Minibinder mutations against the AP complex sigma subunit

The target is AP complex subunit sigma from Amniota: MIKAILIFNNHGKPRVSKFYQPYSEDTRQQIIRETFHLVSKRDENVCNFLGGLLIGGSDNKLIYRHYATLYFVFCVDSSESELAILDLMQVFVETLDKCFENVCELDLISHVDKVHNILAEMVMGGMVLETNMNEIVTQIDAQNKLEKSEAGLAGAPAHRDAYIFSN

The starting binder is: GRRRLKSYKDILEFIRELAEETDDPDEIDEKIVERVKEEFDDKQLEKLIEDLRKYLKRRPDTSEEFKELVDEVAADILWELLQRRRQ

A model of the two together, with the target as the first chain:
Amino acid sequence: MIKAILIFNNHGKPRVSKFYQPYSEDTRQQIIRETFHLVSKRDENVCNFLGGLLIGGSDNKLIYRHYATLYFVFCVDSSESELAILDLMQVFVETLDKCFENVCELDLISHVDKVHNILAEMVMGGMVLETNMNEIVTQIDAQNKLEKSEAGLAGAPAHRDAYIFSN
Amino acid sequence: GRRRLKSYKDILEFIRELAEETDDPDEIDEKIVERVKEEFDDKQLEKLIEDLRKYLKRRPDTSEEFKELVDEVAADILWELLQRRRQ
């Protein structure tokens, strides 16, 4: 089961956070702080066990990669294959790059609703739904088309963004 | 400030000037965000953010460290704009 998906910049500022467990706000903030501290010190792509309070159990892993200016981190339990999660993470990064043309921090903040829509096509309730990038992109393009047909351009915001930074 | 900031090019030059004074990218970011809050209205902020985005997408021939700082500055400026709209 996927417990959380986090994106940090090189200085540890969170840009995206998605939790699939009903953590308290204090616990979410603790996970965010401790996760970056752990992944930024390591050269590996996986931290198999951190134990204790950080991830909410002894069976959890941090599976992570550094992609240019961003750290992508999946917190998962022991039921998830490391290789399968690394593959899913690659699909997520490639989908972001396709949608934003060389994704950067600014894109993640500007279009946080679209980032969460991409995640929702891939993962629901901590369970992997879709791993095929073409299917994910097809669903996202359909959503974008619907939003354009609904919105008066001046009157309807295209995204919700304060969610990431309101913590 | 003495120097007026009007365009994204002024932001890039200000980053370079501050980098001569400090190695701390968080200090540079804070100073720029504070100056932009003083000197830009919301429409000017929107234009600035879009121009910075276009700059980054052109893949400028600069250091990765400089491009990363520009991206972070642009992201924090956008965050400030969004806080204004919520109030």

All structures and binding effects described here are computed predictions, not measurements.

Trial 1. A75L and Q83V alter the binder's helix 4, where A75 rests against target E105 and Q83 has no steady contact. In simulations of the complex, the variant binds far less favorably than the starting design. No reliable pose emerges. Leucine may overfill the space at position 75, although the two mutations cannot be separated.

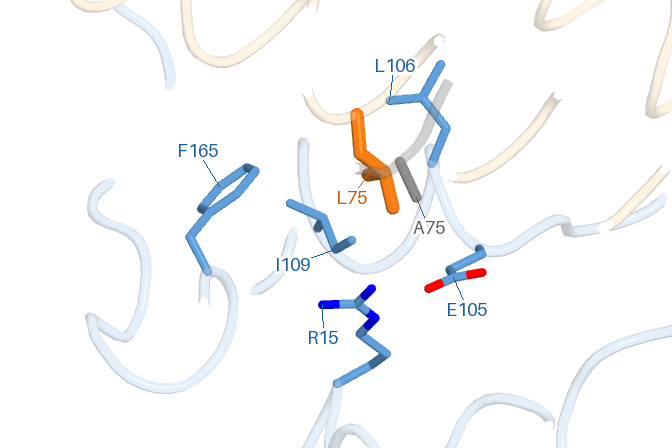
A75L near target R15, E105, L106, I109 and F165, with the old side chain gray, the new one orange and target residues blue. Here and below, any dashes link polar atoms that lie close in one sampled model; some don't hold up in repeat predictions, and the text doesn't count them.

Trial 2. L82K replaces a helix 4 leucine that only grazes target I109. The mutation is a predicted improvement for binding and enters the running best. Binder K82 and W79 now both pack against I109. Lysine probably suits this position because its hydrocarbon stem can cover a nonpolar residue while its charge stays in water.

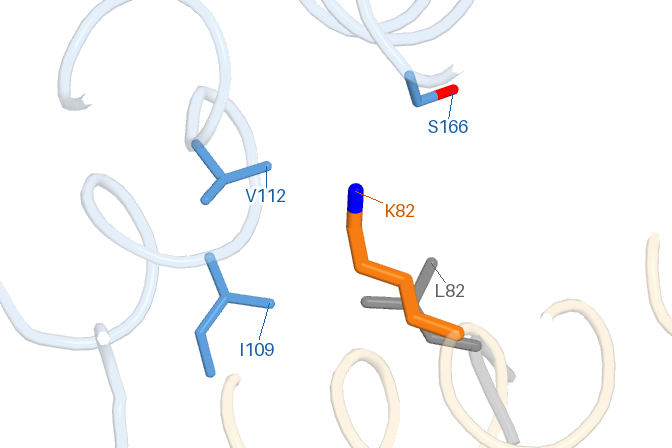
L82K near target I109, V112 and S166, with the old binder superimposed on the new pose.

Trial 3. R53Y changes a helix 3 arginine lying against target L106, while E72M removes a helix 4 glutamate that hydrogen-bonds to target N9 and pairs with K13. Compared with the running best, the variant is predicted to bind better, and both mutations are kept. Y53 packs against L106 and D107 and hydrogen-bonds to D107 and H111. M72 meets target H11, as does binder P25. The added contacts plausibly outweigh the lost polar pairs, but neither mutation can take sole credit.

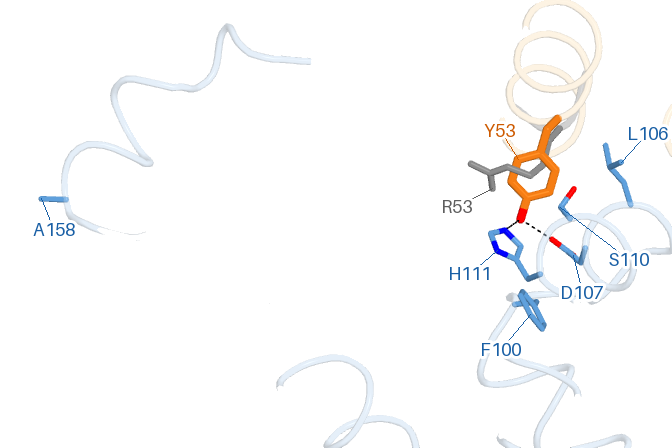
R53Y among target F100, L106, D107, S110, H111 and A158.

Trial 4. Y53L replaces the tyrosine bonded to target D107 and H111, and A75W enlarges the alanine against target E105. In simulations, the variant binds much less favorably than the running best. Its placement is uncertain. Leucine cannot make the tyrosine's hydrogen bonds and tryptophan may not fit, so either could be responsible.

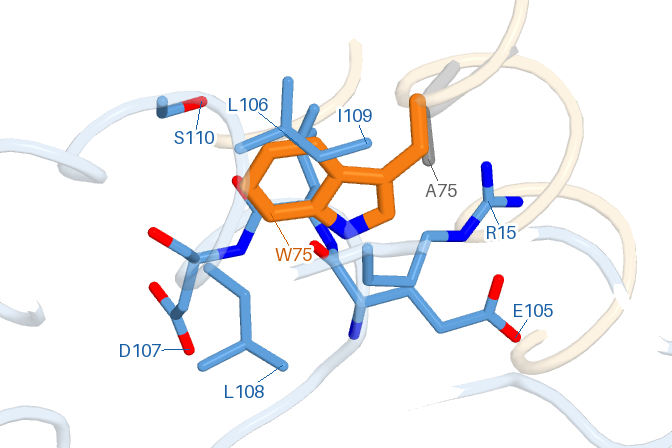
A75W, superimposed on the earlier pose, near target R15 and E105 through S110.

Trial 5. L69A shortens a helix 4 residue with no steady target contact. It is a predicted setback for binding. A69 makes no steady contact either, but binder P25 loses its packing against target H11. The effect may be indirect, through the arrangement of the binder's helices.

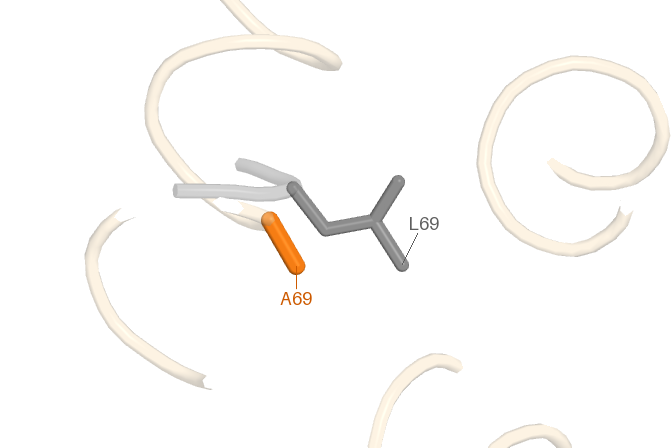
L69A, with no target residue close enough to draw.

Trial 6. R3P changes a loop residue near the binder's N-terminus that makes no lasting target contact. Predicted binding is about equivalent, so the running best stands. Proline also stays clear of the target, and binder W79 loses its contact with I109 at no evident cost.

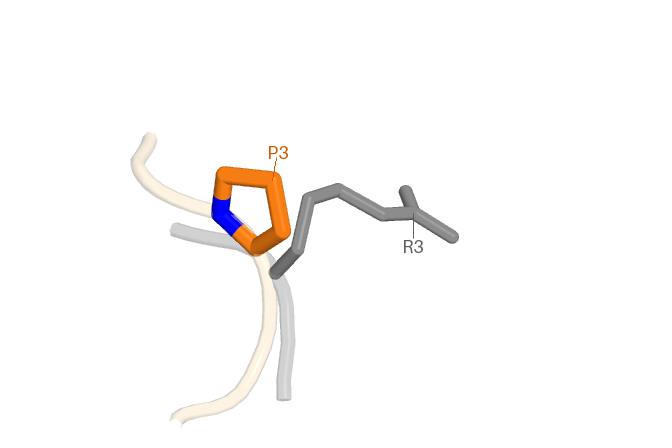
R3P, with no target residue near enough to show.

Trial 7. L78I alters a helix 4 leucine nestled against target L106, I109 and S110. The modelled variant binds far less favorably than the running best. I78 retains L106 and I109 but misses S110. Binder D29 also loses its salt bridge to target K13, and K82 its packing against I109. Isoleucine branches closer to the backbone, which may unseat the helix despite its similar hydrophobicity.

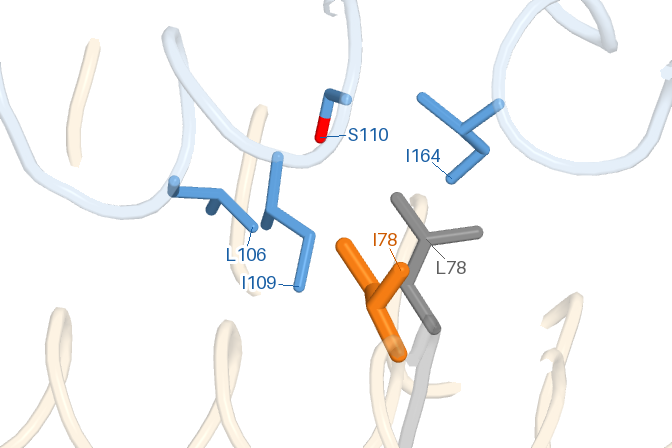
L78I against target L106, I109, S110 and I164.

Trial 8. P25S replaces the helix 2 proline touching target H11, and E50R reverses a helix 3 charge that has no steady partner on the target. Together they are a large predicted setback. No dependable pose is found, leaving open whether the missing proline ring or the altered charge matters more.

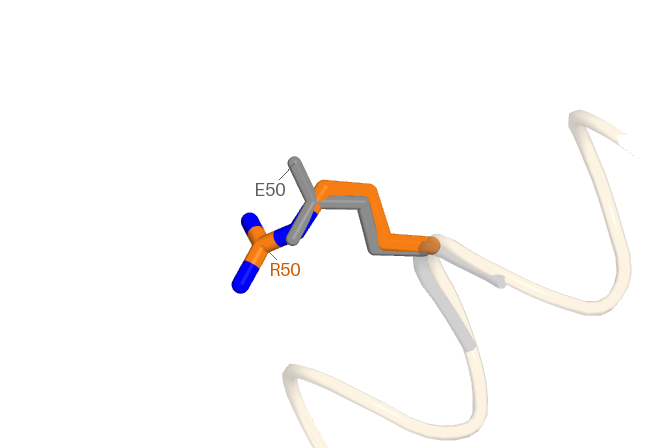
E50R superimposed on the earlier pose, with no target residue close enough to draw.

Trial 9. I49V trims a helix 3 residue that brushes target L106. D76L replaces the helix 4 aspartate that forms salt bridges with target K13 and R15. Predicted binding is far worse than for the running best. The model cannot place the variant with confidence. Leucine would deprive two positive groups of their partner, a likely penalty, although I49V may contribute.

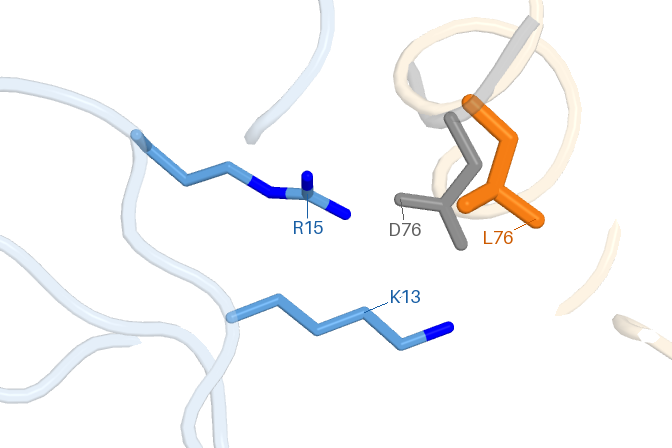
D76L beside target K13 and R15, superimposed on the earlier pose.

Trial 10. A75I, on its own, enlarges the alanine against target E105. In simulations, the variant binds far less favorably than the running best. Again there is no reliable pose. This isolated mutation, consistent with the leucine and tryptophan variants, suggests that helix 4 lies too close to the target here to admit bulk.

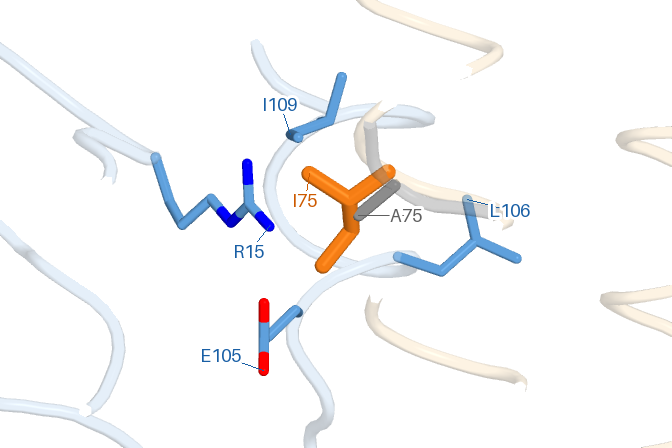
A75I near target R15, E105, L106 and I109, superimposed on the earlier pose.

Trial 11. D26E lengthens a helix 2 aspartate that packs against and hydrogen-bonds to target H11, while L69A again shortens the leucine with no steady contact. The pair is predicted to be roughly neutral and is not kept. E26 retains the packing without the hydrogen bond, and binder R59 gains a salt bridge to target E101. Since L69A alone is unfavorable, D26E may compensate, though the contacts do not establish how.

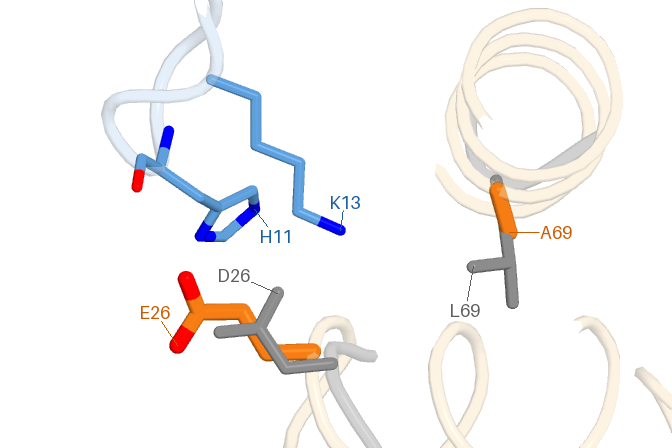
D26E and L69A, with target H11 and K13.

Trial 12. Y53F removes only the hydroxyl from the tyrosine bonded to target D107 and H111. Against the running best, predicted binding is much worse. F53 still packs against L106 and D107, but both hydrogen bonds disappear. Binder D26 also loses its bond to target H11, while M72 gains contact with K13. The ring alone appears insufficient beside these polar partners.

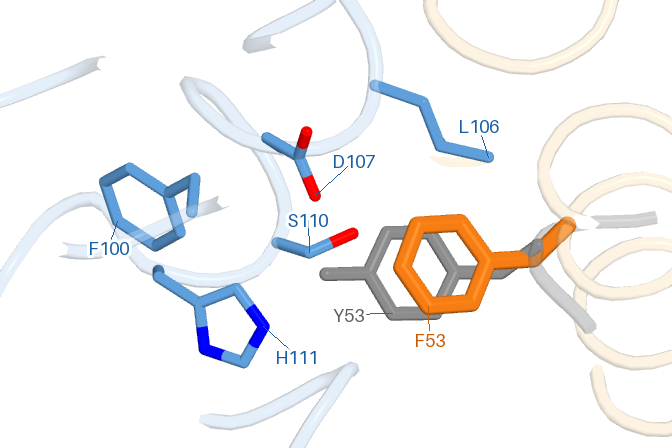
Y53F among target F100, L106, D107, S110 and H111.

Trial 13. D24P changes a loop residue with no steady target contact, and W79L shrinks a helix 4 tryptophan lying against target P14, R15 and I109. The modelled variant binds more favorably and becomes the running best. L79 keeps only I109, and P24 makes no steady contact. Binder E68 gains a hydrogen bond to target N10 and M72 packs against K13, while K82 stops packing against I109. Leucine may let the helix settle, or proline may stiffen the loop; the trial cannot distinguish these.

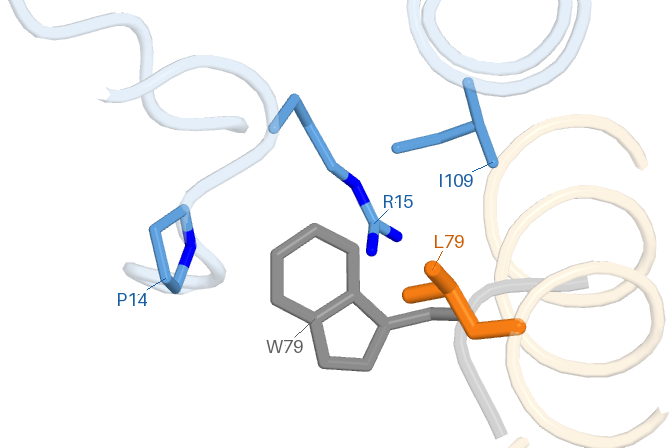
W79L near target P14, R15 and I109.

Trial 14. R59K swaps a loop arginine that skims target E101 and N102. The change is predicted to be about neutral and is not carried forward. K59 forms a salt bridge with E101, and binder K82 regains its packing against I109. An ion pair on a loop may repay little more than the cost of shedding water.

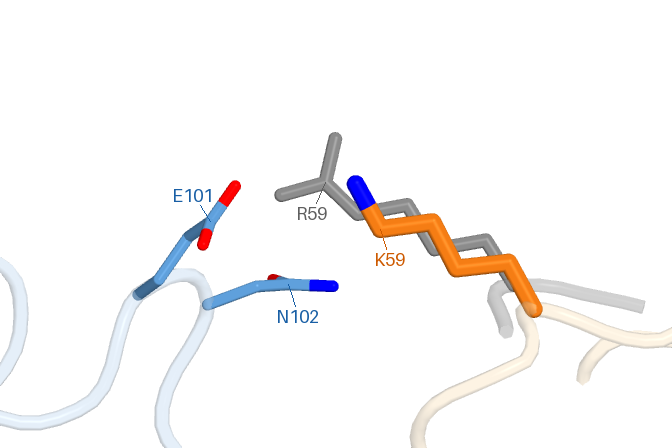
R59K beside target E101 and N102.

Trial 15. D29E lengthens the helix 2 aspartate paired with target K13, and K82Q replaces the lysine now hydrogen-bonded to the backbone of target I109. Predicted binding is worse than for the running best. E29 keeps the salt bridge, and binder K57 gains a bond to the backbone of target N102, but Q82 only grazes I109 and F165. The lost bond at position 82 is a plausible cause, though D29E is not ruled out.

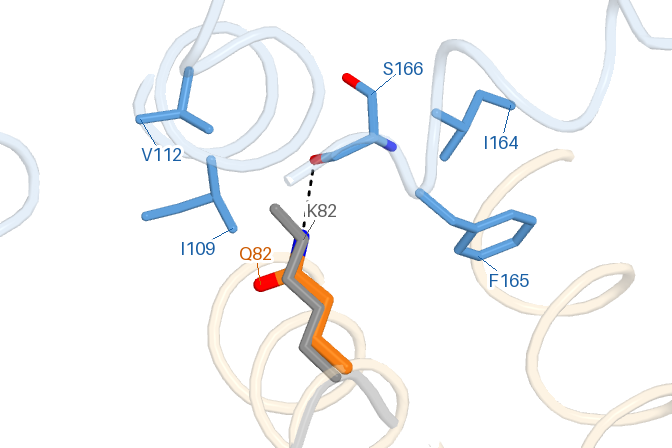
K82Q near target I109, V112, I164, F165 and S166.

Trial 16. D76Q neutralizes the aspartate paired with target K13 and R15, and R86H replaces a helix 4 arginine in marginal contact with target N167. In simulations, the variant binds far less favorably than the running best. Q76 scarcely reaches its former partners, and H86 has no steady contact. Both variants lacking D76 fare poorly, which points to its charge, although each carries a second mutation.

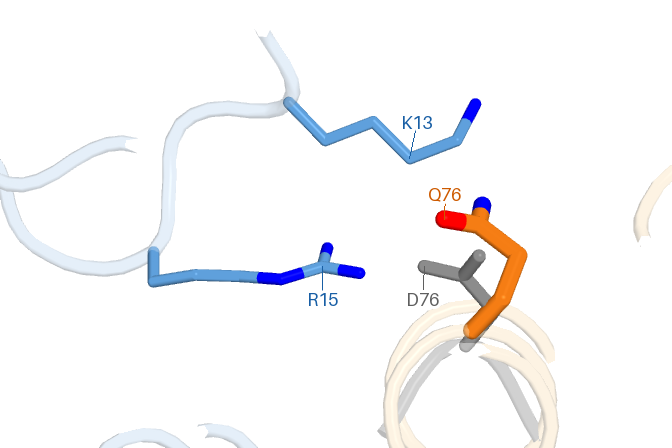
D76Q beside target K13 and R15.

The best design overall comes from trial 13 and carries D24P, R53Y, E72M, W79L and L82K. It has a confidently modelled interface and is predicted to bind far better than the start. Its sequence is: GRRRLKSYKDILEFIRELAEETDPPDEIDEKIVERVKEEFDDKQLEKLIEDLYKYLKRRPDTSEEFKELVDMVAADILLELKQRRRQ

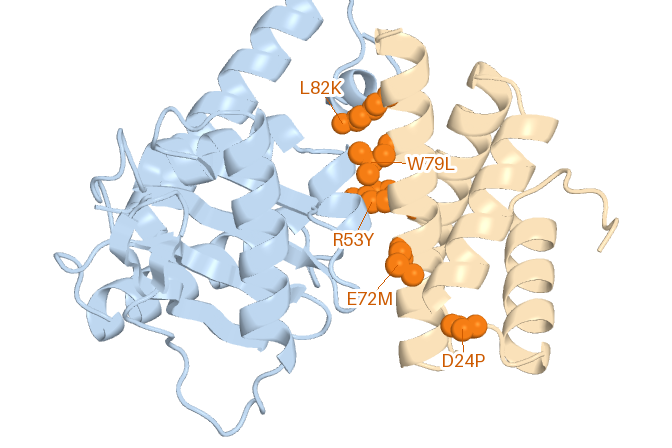
The final complex, with the target pale blue, the binder pale orange and side chains that differ from the start as orange spheres.

The predictions favor a binder that lays helix 4 closely over target E105, L106 and I109. This takes a small residue at binder position 75 and leucine at 78, while D71 hydrogen-bonds to the backbone of target E105 and L106. Lysine is favored over leucine at 82, by I109, and leucine suffices at 79.

Polar anchors flank this patch. Binder D29 and D76 meet target K13, with D76 also pairing with R15. Target D107 receives a hydrogen bond from binder Y53 and a salt bridge from K57. Binder P25, D26 and M72 cover target H11. The predictions argue against bulk at 75, isoleucine at 78 and loss of the hydroxyl at 53, and, less conclusively, against removing the negative charge at 76.